Researcher: Which surface of the target does this nanobody cover? The target is an EthD domain-containing protein from Hypocreales.

Target sequence: MAQVLIVYPSGPSFDLDYYLKKHMPLVSETWTSHGLLSWDVLTFQADAPYQVQATLYWESLEAFEKAAGQEGTAKIFADIPNYTTAQAVILKGKVVGKKSD

Starting nanobody: EVQLVESGGGLVQAGGSLRLSCAASGFTFSSYNMDWYRQAPGKQRVVVASISSSGVINYSNSVKGRFTISRDNAKNTVYLQMNSLKPEDTAVYYCAAFNIDVTPSGNFLYWGQGTQVTVSS

Here is the predicted structure of the unmutated complex.
Amino acid sequence: MAQVLIVYPSGPSFDLDYYLKKHMPLVSETWTSHGLLSWDVLTFQADAPYQVQATLYWESLEAFEKAAGQEGTAKIFADIPNYTTAQAVILKGKVVGKKSD
Amino acid sequence: EVQLVESGGGLVQAGGSLRLSCAASGFTFSSYNMDWYRQAPGKQRVVVASISSSGVINYSNSVKGRFTISRDNAKNTVYLQMNSLKPEDTAVYYCAAFNIDVTPSGNFLYWGQGTQVTVSS
């Protein structure tokens, strides 16, 4: 199990409605068949250094890396200017501990 | 400090050729995957060609056989040779660089400012 965090710095405008209604469904369409399990999106408190984070839950980091290198991923990158000019930081992680209830 | 600067666009007759260049600076070029995208007026930006850091090449069906992407890591430059141009190839062409393995000191995706290509009938 892996998580990929896409974190957008504060400052530039960010169209959250477009992101949730258009961009994230495109991500699901493109990557669900390639090992994307689920995602969530959160916002941060005012004055945080980051404004929006998507967490992508993947079967493995290898699945994400393979999917990110595929031709279909170009549609995801091409859509970014429609909601922000912010330069996202990507963080790739393996889950090394979990508690589920 | 990161720059991707496209050049080589212009007006050309249908059936003609153009060669686009994208000069990169401010990052480790050889570690980035490089793409060419295009955006026609009122249309979405779409990828037309890609070349990975390891040299793997892909083309969209609309340009396959007519366009050739290449890179020169010594010159930090990616090229798009466009042959047999058609009016439907008219668009702003953008260079993009991506690397999903970058450390916090770099971005996973950079865009150029674009170069106009106009193909007259």

Modeller: It covers a helical patch, including target F64, E65, A68, F77 and A78, and the neighbouring loop and strand from Q87 to K92. The nanobody meets it with framework residues and CDR3, its third binding loop. Numbering is sequential along each chain. All structures and outcomes here are computed predictions, plausible but unverified by measurement.

Researcher: Is the F98W candidate affinity-enhancing, affinity-reducing or neutral?

Modeller: Affinity-enhancing, by prediction. This CDR3 position rests against target F77 with either side chain, and tryptophan's broader ring probably covers it better. F98W is carried forward.

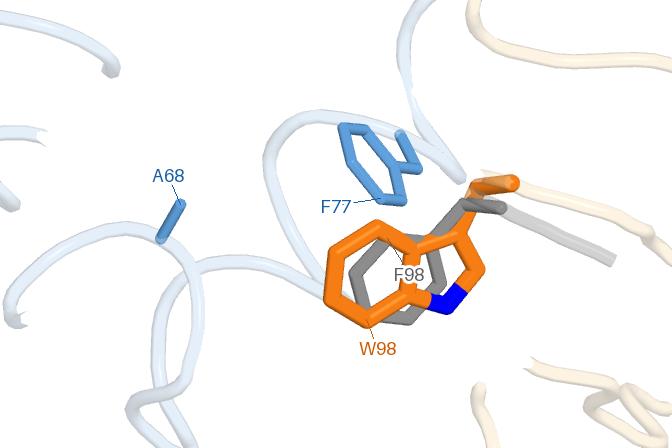
F98W beside target A68 and F77, with the old side chain gray, the new one orange and target residues blue. Here and below, any dashes link polar atoms that lie close in one sampled model; the description keeps to bonds found in a majority of the models.

Researcher: Is W98Y+I100V an upgrade over the best design so far?

Modeller: No, it's a large predicted downgrade. Binder Y98 still meets target F77. In CDR3, V100 keeps target F64 and A68 and adds a backbone hydrogen bond to K92, but loses isoleucine's contacts with target E65 and I90. Smaller side chains may fill the interface less well.

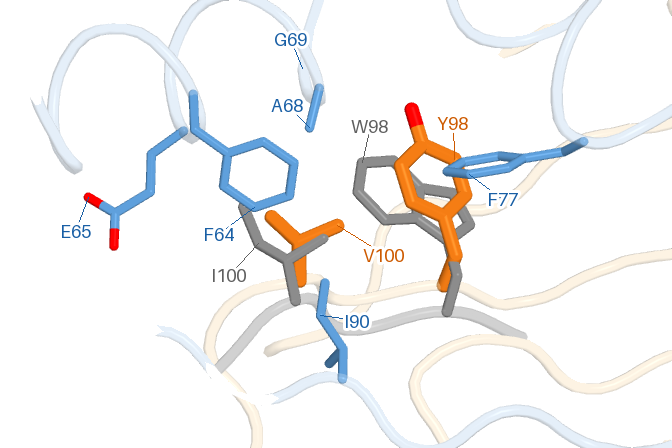
W98Y+I100V with target F64, E65, A68, F77 and I90.

Researcher: Before I order W98R, does it hurt binding?

Modeller: Yes, predicted binding suffers badly. Arginine still reaches target F77, but a flexible, charged chain is probably a poor substitute for tryptophan beside that nonpolar ring.

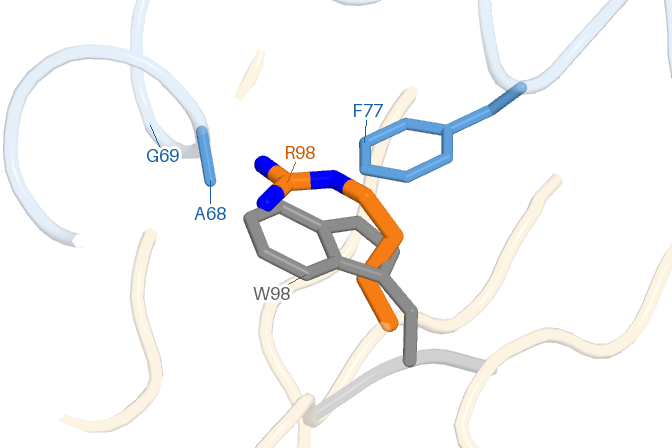
W98R with target A68, G69 and F77.

Researcher: Could W98V+L109M give a tighter hold?

Modeller: No, the modelled hold is much looser. Both CDR3 positions still touch target F77, but binder W111 loses that residue and binder I100 loses target I90. The packing seems to slacken, though I can't apportion the blame.

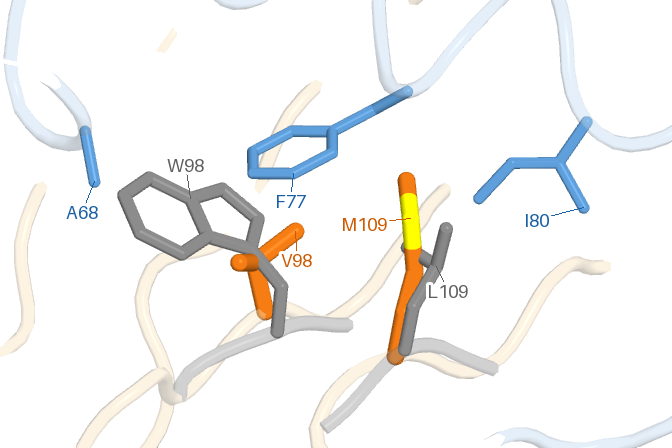
W98V+L109M with target A68, F77 and I80.

Researcher: Does N107F+L109V lose or gain affinity?

Modeller: It loses predicted affinity. In CDR3, phenylalanine stays against target Q87 but cannot make asparagine's hydrogen bond, while V109 keeps target F77. Binder Y37 gains a hydrogen bond to target A74's backbone, but binder R45, I100 and Y110 shed contacts, which may outweigh it.

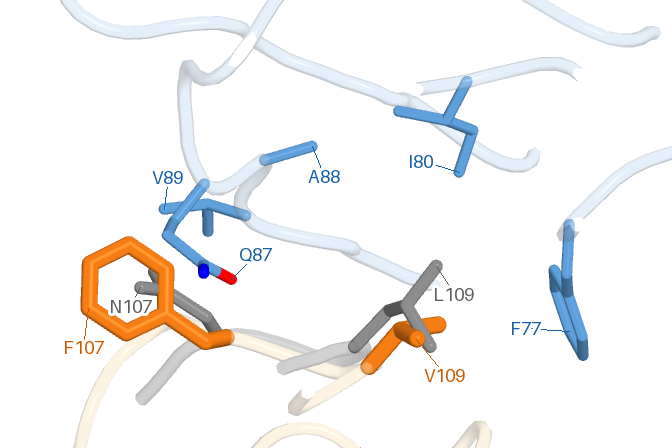
N107F+L109V with target F77, Q87 and A88.

Researcher: Will W98G+I100W engage the target more strongly?

Modeller: No, far less strongly in the prediction, which cannot place the nanobody reliably. Glycine removes the ring that lies on target F77, and tryptophan may be too bulky for isoleucine's spot by target F64 and A68.

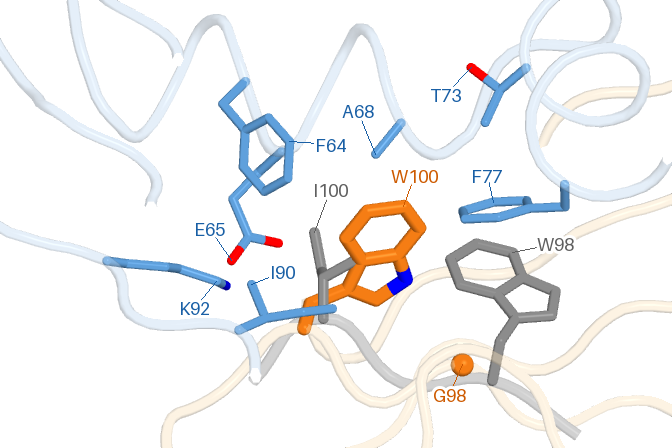
W98G+I100W with target F64, A68, F77 and I90.

Researcher: How would you classify W98Y alone?

Modeller: As affinity-reducing in the model. Tyrosine keeps target F77 but offers less nonpolar surface, and binder Y110 loses target Q87. The drop is milder than with W98Y+I100V, suggesting that I100V adds its own cost there.

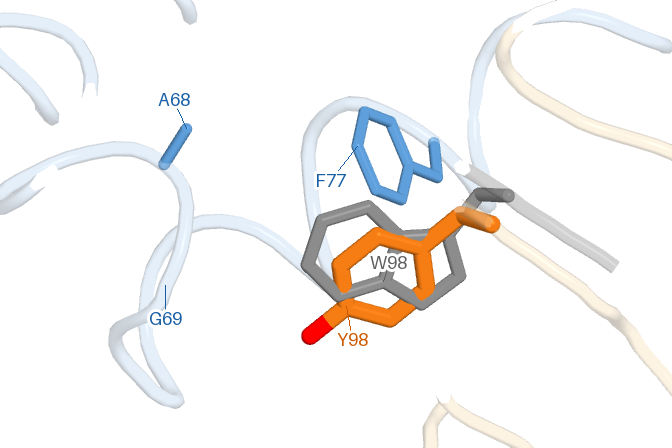
W98Y with target A68, G69 and F77.

Researcher: Is F108L+L109E an upgrade?

Modeller: No, it's a steep predicted downgrade, with no dependable binding geometry. In CDR3, F108 normally lies against target F77, A88 and I90, its backbone hydrogen-bonded to that of A88. Shrinking it while putting a charge beside target F77 probably disrupts this hydrophobic cluster.

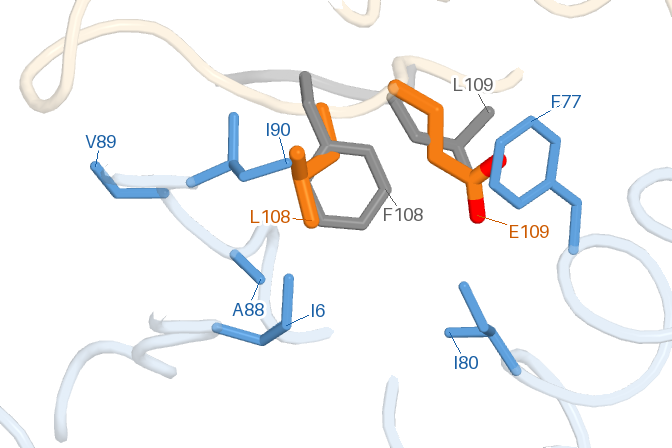
F108L+L109E laid onto the earlier design's pose, with target F77, I80, A88 and I90.

Researcher: Would F108R+L109V hurt binding if I ordered it?

Modeller: Yes, binding is expected to suffer greatly. The placement is too uncertain to read new contacts, but burying arginine where phenylalanine meets target F77 and I90 would probably be costly. The shorter V109 may contribute.

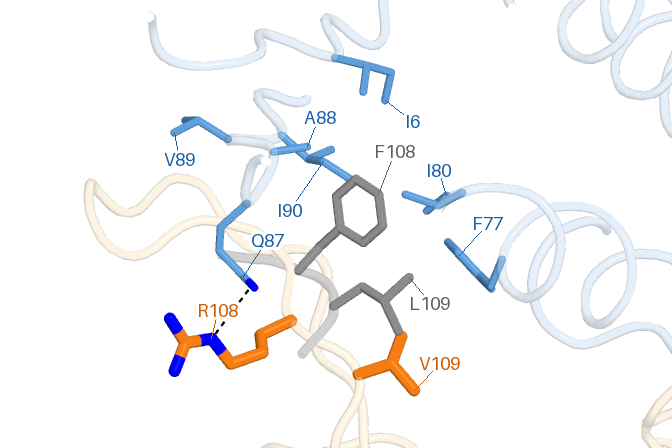
F108R+L109V with target F77, I80, A88 and I90.

Researcher: Could D101N+F108Y tighten the hold?

Modeller: No, the computed hold is far looser, and the nanobody shifts. In CDR3, N101 removes aspartate's repulsion with target E65, but also its salt bridge to target K92. Binder Y108 keeps target F77 and I90 but loses A88, backbone hydrogen bond included. Either mutation could be responsible.

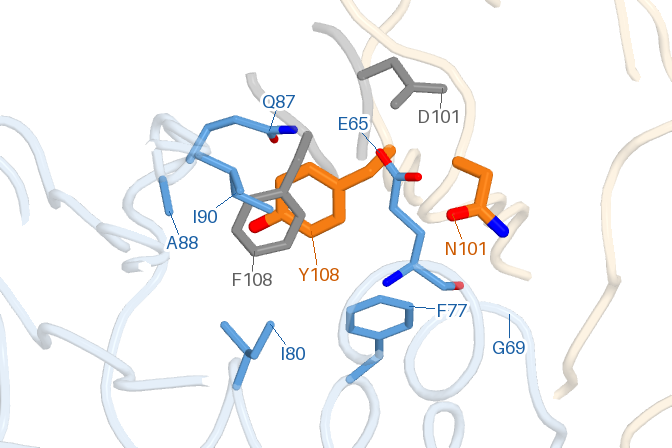
D101N+F108Y with target E65, F77, A88 and I90.

Researcher: Does N99V gain or lose affinity against the best design so far?

Modeller: It loses affinity in the model. Either side chain at this CDR3 position only grazes target I90. Binder R45 comes away from target A78, but the local contacts don't explain the result.

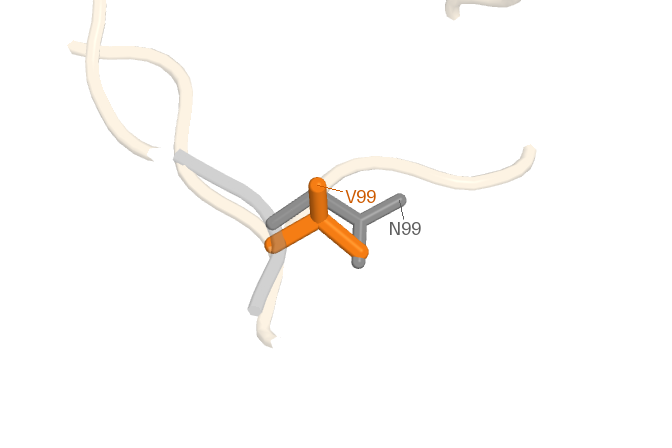
N99V, with no target residue near enough to draw.

Researcher: Will I100Y+F108M let the nanobody engage more strongly?

Modeller: No, predicted engagement is much weaker, and no trustworthy arrangement emerges. Binder I100 and F108 both normally touch target I90 and other nonpolar residues. A bulky tyrosine and a flexible methionine may match those shapes poorly.

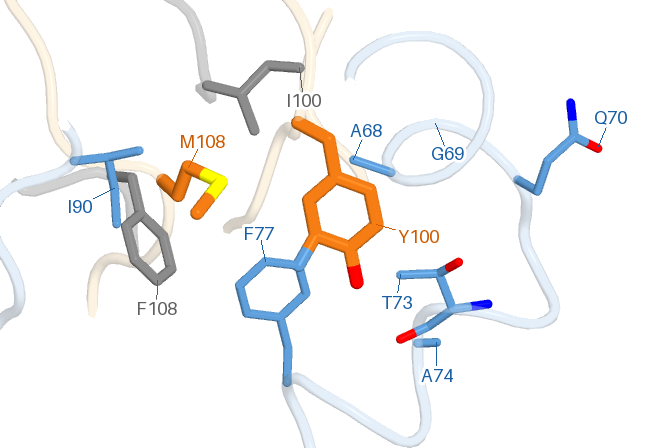
I100Y+F108M with target A68, A74, F77 and I90.

Researcher: Is D101Q+N107P enhancing, reducing or neutral for affinity?

Modeller: Enhancing, by prediction, so both mutations join W98. Binder Q101 only brushes target E65 and K92, giving up both repulsion and salt bridge. Binder P107 rests on target Q87 without the old hydrogen bond, and binder F108 gains target V89. Proline may stiffen the loop in a useful shape, though this pair doesn't isolate it.

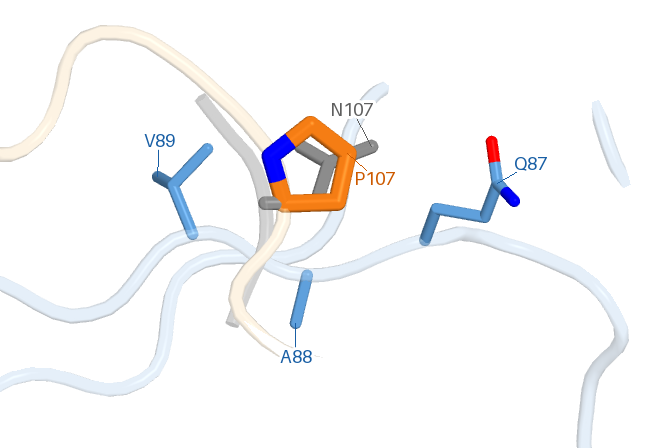
N107P with target Q87, A88 and V89.

Researcher: Is P107S an upgrade on that?

Modeller: No, it's a modelled downgrade. Serine trades the contact with target Q87 for a hydrogen bond to target A88's backbone. Binder F108 loses its own bond there and its contact with target V89, perhaps because the loop is more flexible.

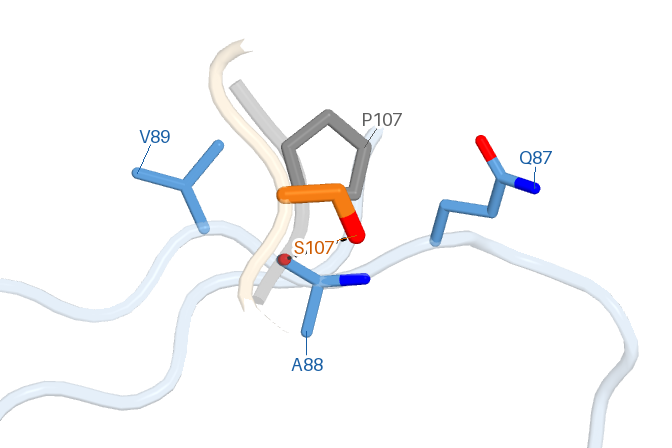
P107S with target Q87, A88 and V89.

Researcher: Before Q101E+P107N goes on the order sheet, does it hurt binding?

Modeller: Yes, predicted binding suffers. Binder E101 puts a negative charge near target E65, and N107 only skims target Q87, A88 and V89. Binder F108 loses its backbone bond to target A88, and binder W111 loses target P81.

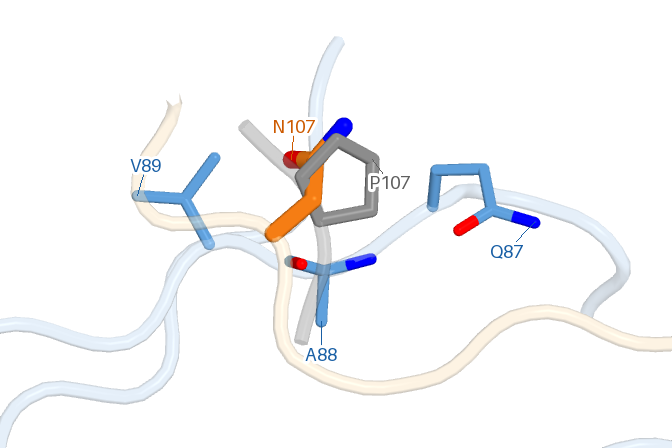
P107N with target Q87, A88 and V89.

Researcher: Could F108Y alone give a tighter hold?

Modeller: No, the expected hold is far looser, with no reliable placement. Tyrosine adds only a hydroxyl, so phenylalanine's niche among target F77, A88, V89 and I90 probably has little room for a polar group.

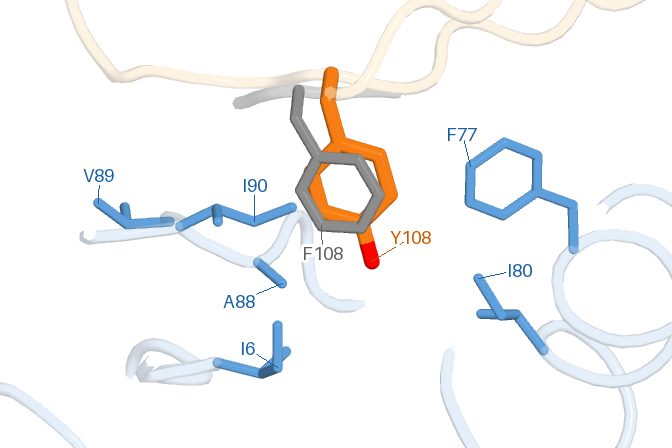
F108Y with target I6, F77, I80, A88, V89 and I90.

Researcher: Does P107N alone lose or gain affinity?

Modeller: It loses a great deal of predicted affinity. Asparagine makes only glancing contact around target Q87, binder F108 loses its backbone bond, and framework Y37 and R45 leave target A74 and A78 respectively. This points to proline as the source of the D101Q+N107P gain. Since Q101E+P107N falls less far, its loss can't be pinned on glutamate's charge.

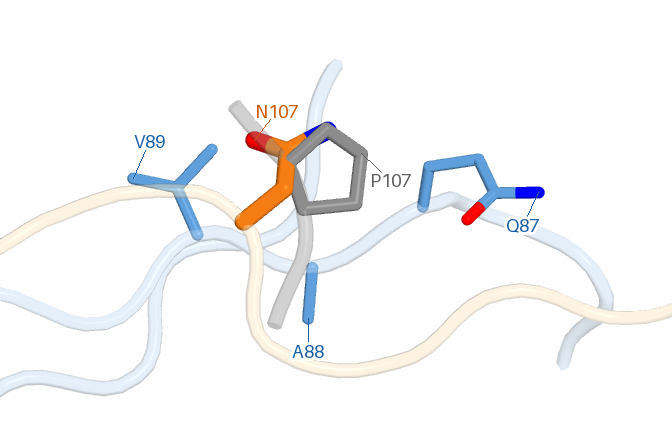
P107N beside target Q87, A88 and V89.

Researcher: Will N58R+G106D engage the target more strongly?

Modeller: Yes, more strongly by prediction, and both are kept. In CDR2, N58 has no consistent contact, whereas the longer arginine hydrogen-bonds to target G69's backbone. CDR3 position 106 only grazes target V89 before and after, and binder Q101 gains a hydrogen bond to target K92. The new bonds may explain the gain, but neither mutation is isolated.

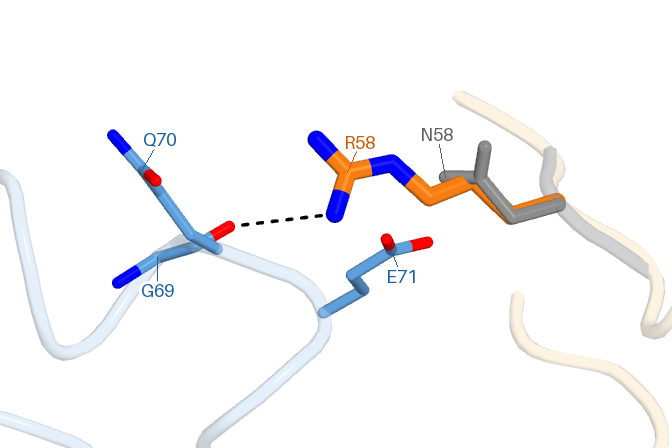
N58R with target G69, Q70 and E71.

Researcher: Which design is best overall?

Modeller: The one carrying N58R+F98W+D101Q+G106D+N107P. It is predicted to bind far better than the starting nanobody, and its interface is modelled with confidence.

Final nanobody: EVQLVESGGGLVQAGGSLRLSCAASGFTFSSYNMDWYRQAPGKQRVVVASISSSGVIRYSNSVKGRFTISRDNAKNTVYLQMNSLKPEDTAVYYCAAWNIQVTPSDPFLYWGQGTQVTVSS

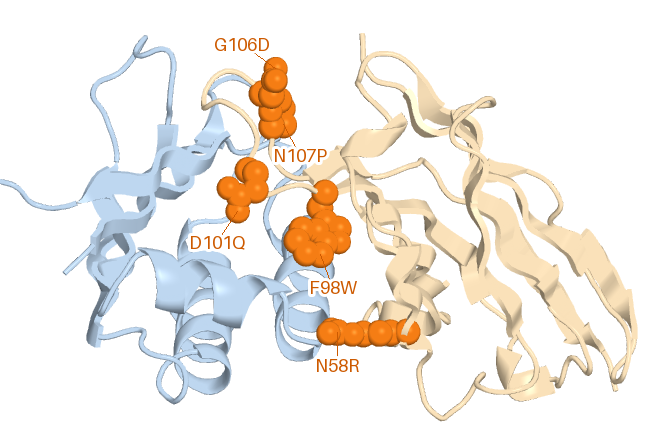
The whole final complex, with the target pale blue, the binder pale orange and side chains that differ from the start as orange spheres.

Researcher: What does this target want from a binder?

Modeller: The predictions favor a closely fitted hydrophobic cover over target F77: a broad tryptophan at binder 98 and phenylalanine at 108, supported by L109 and W111. Binder I100 suits the patch at target F64 and A68, while framework Y37, R45 and V47 cover the helix around target A74 and A78.

At the edges, they favor proline at binder 107, apparently to hold F108 against target A88 and V89. The best design also has long hydrogen-bonding side chains, R58 toward target G69 and Q101 toward target K92, though these and binder D106 arrive only in paired mutations.

On the binder, the predictions argue against smaller or charged residues at 98, valine at 99, giving up proline at 107, and even an added hydroxyl at 108. On less direct evidence from paired mutations, they also favor leaving the branched, nonpolar I100 and L109 as they are.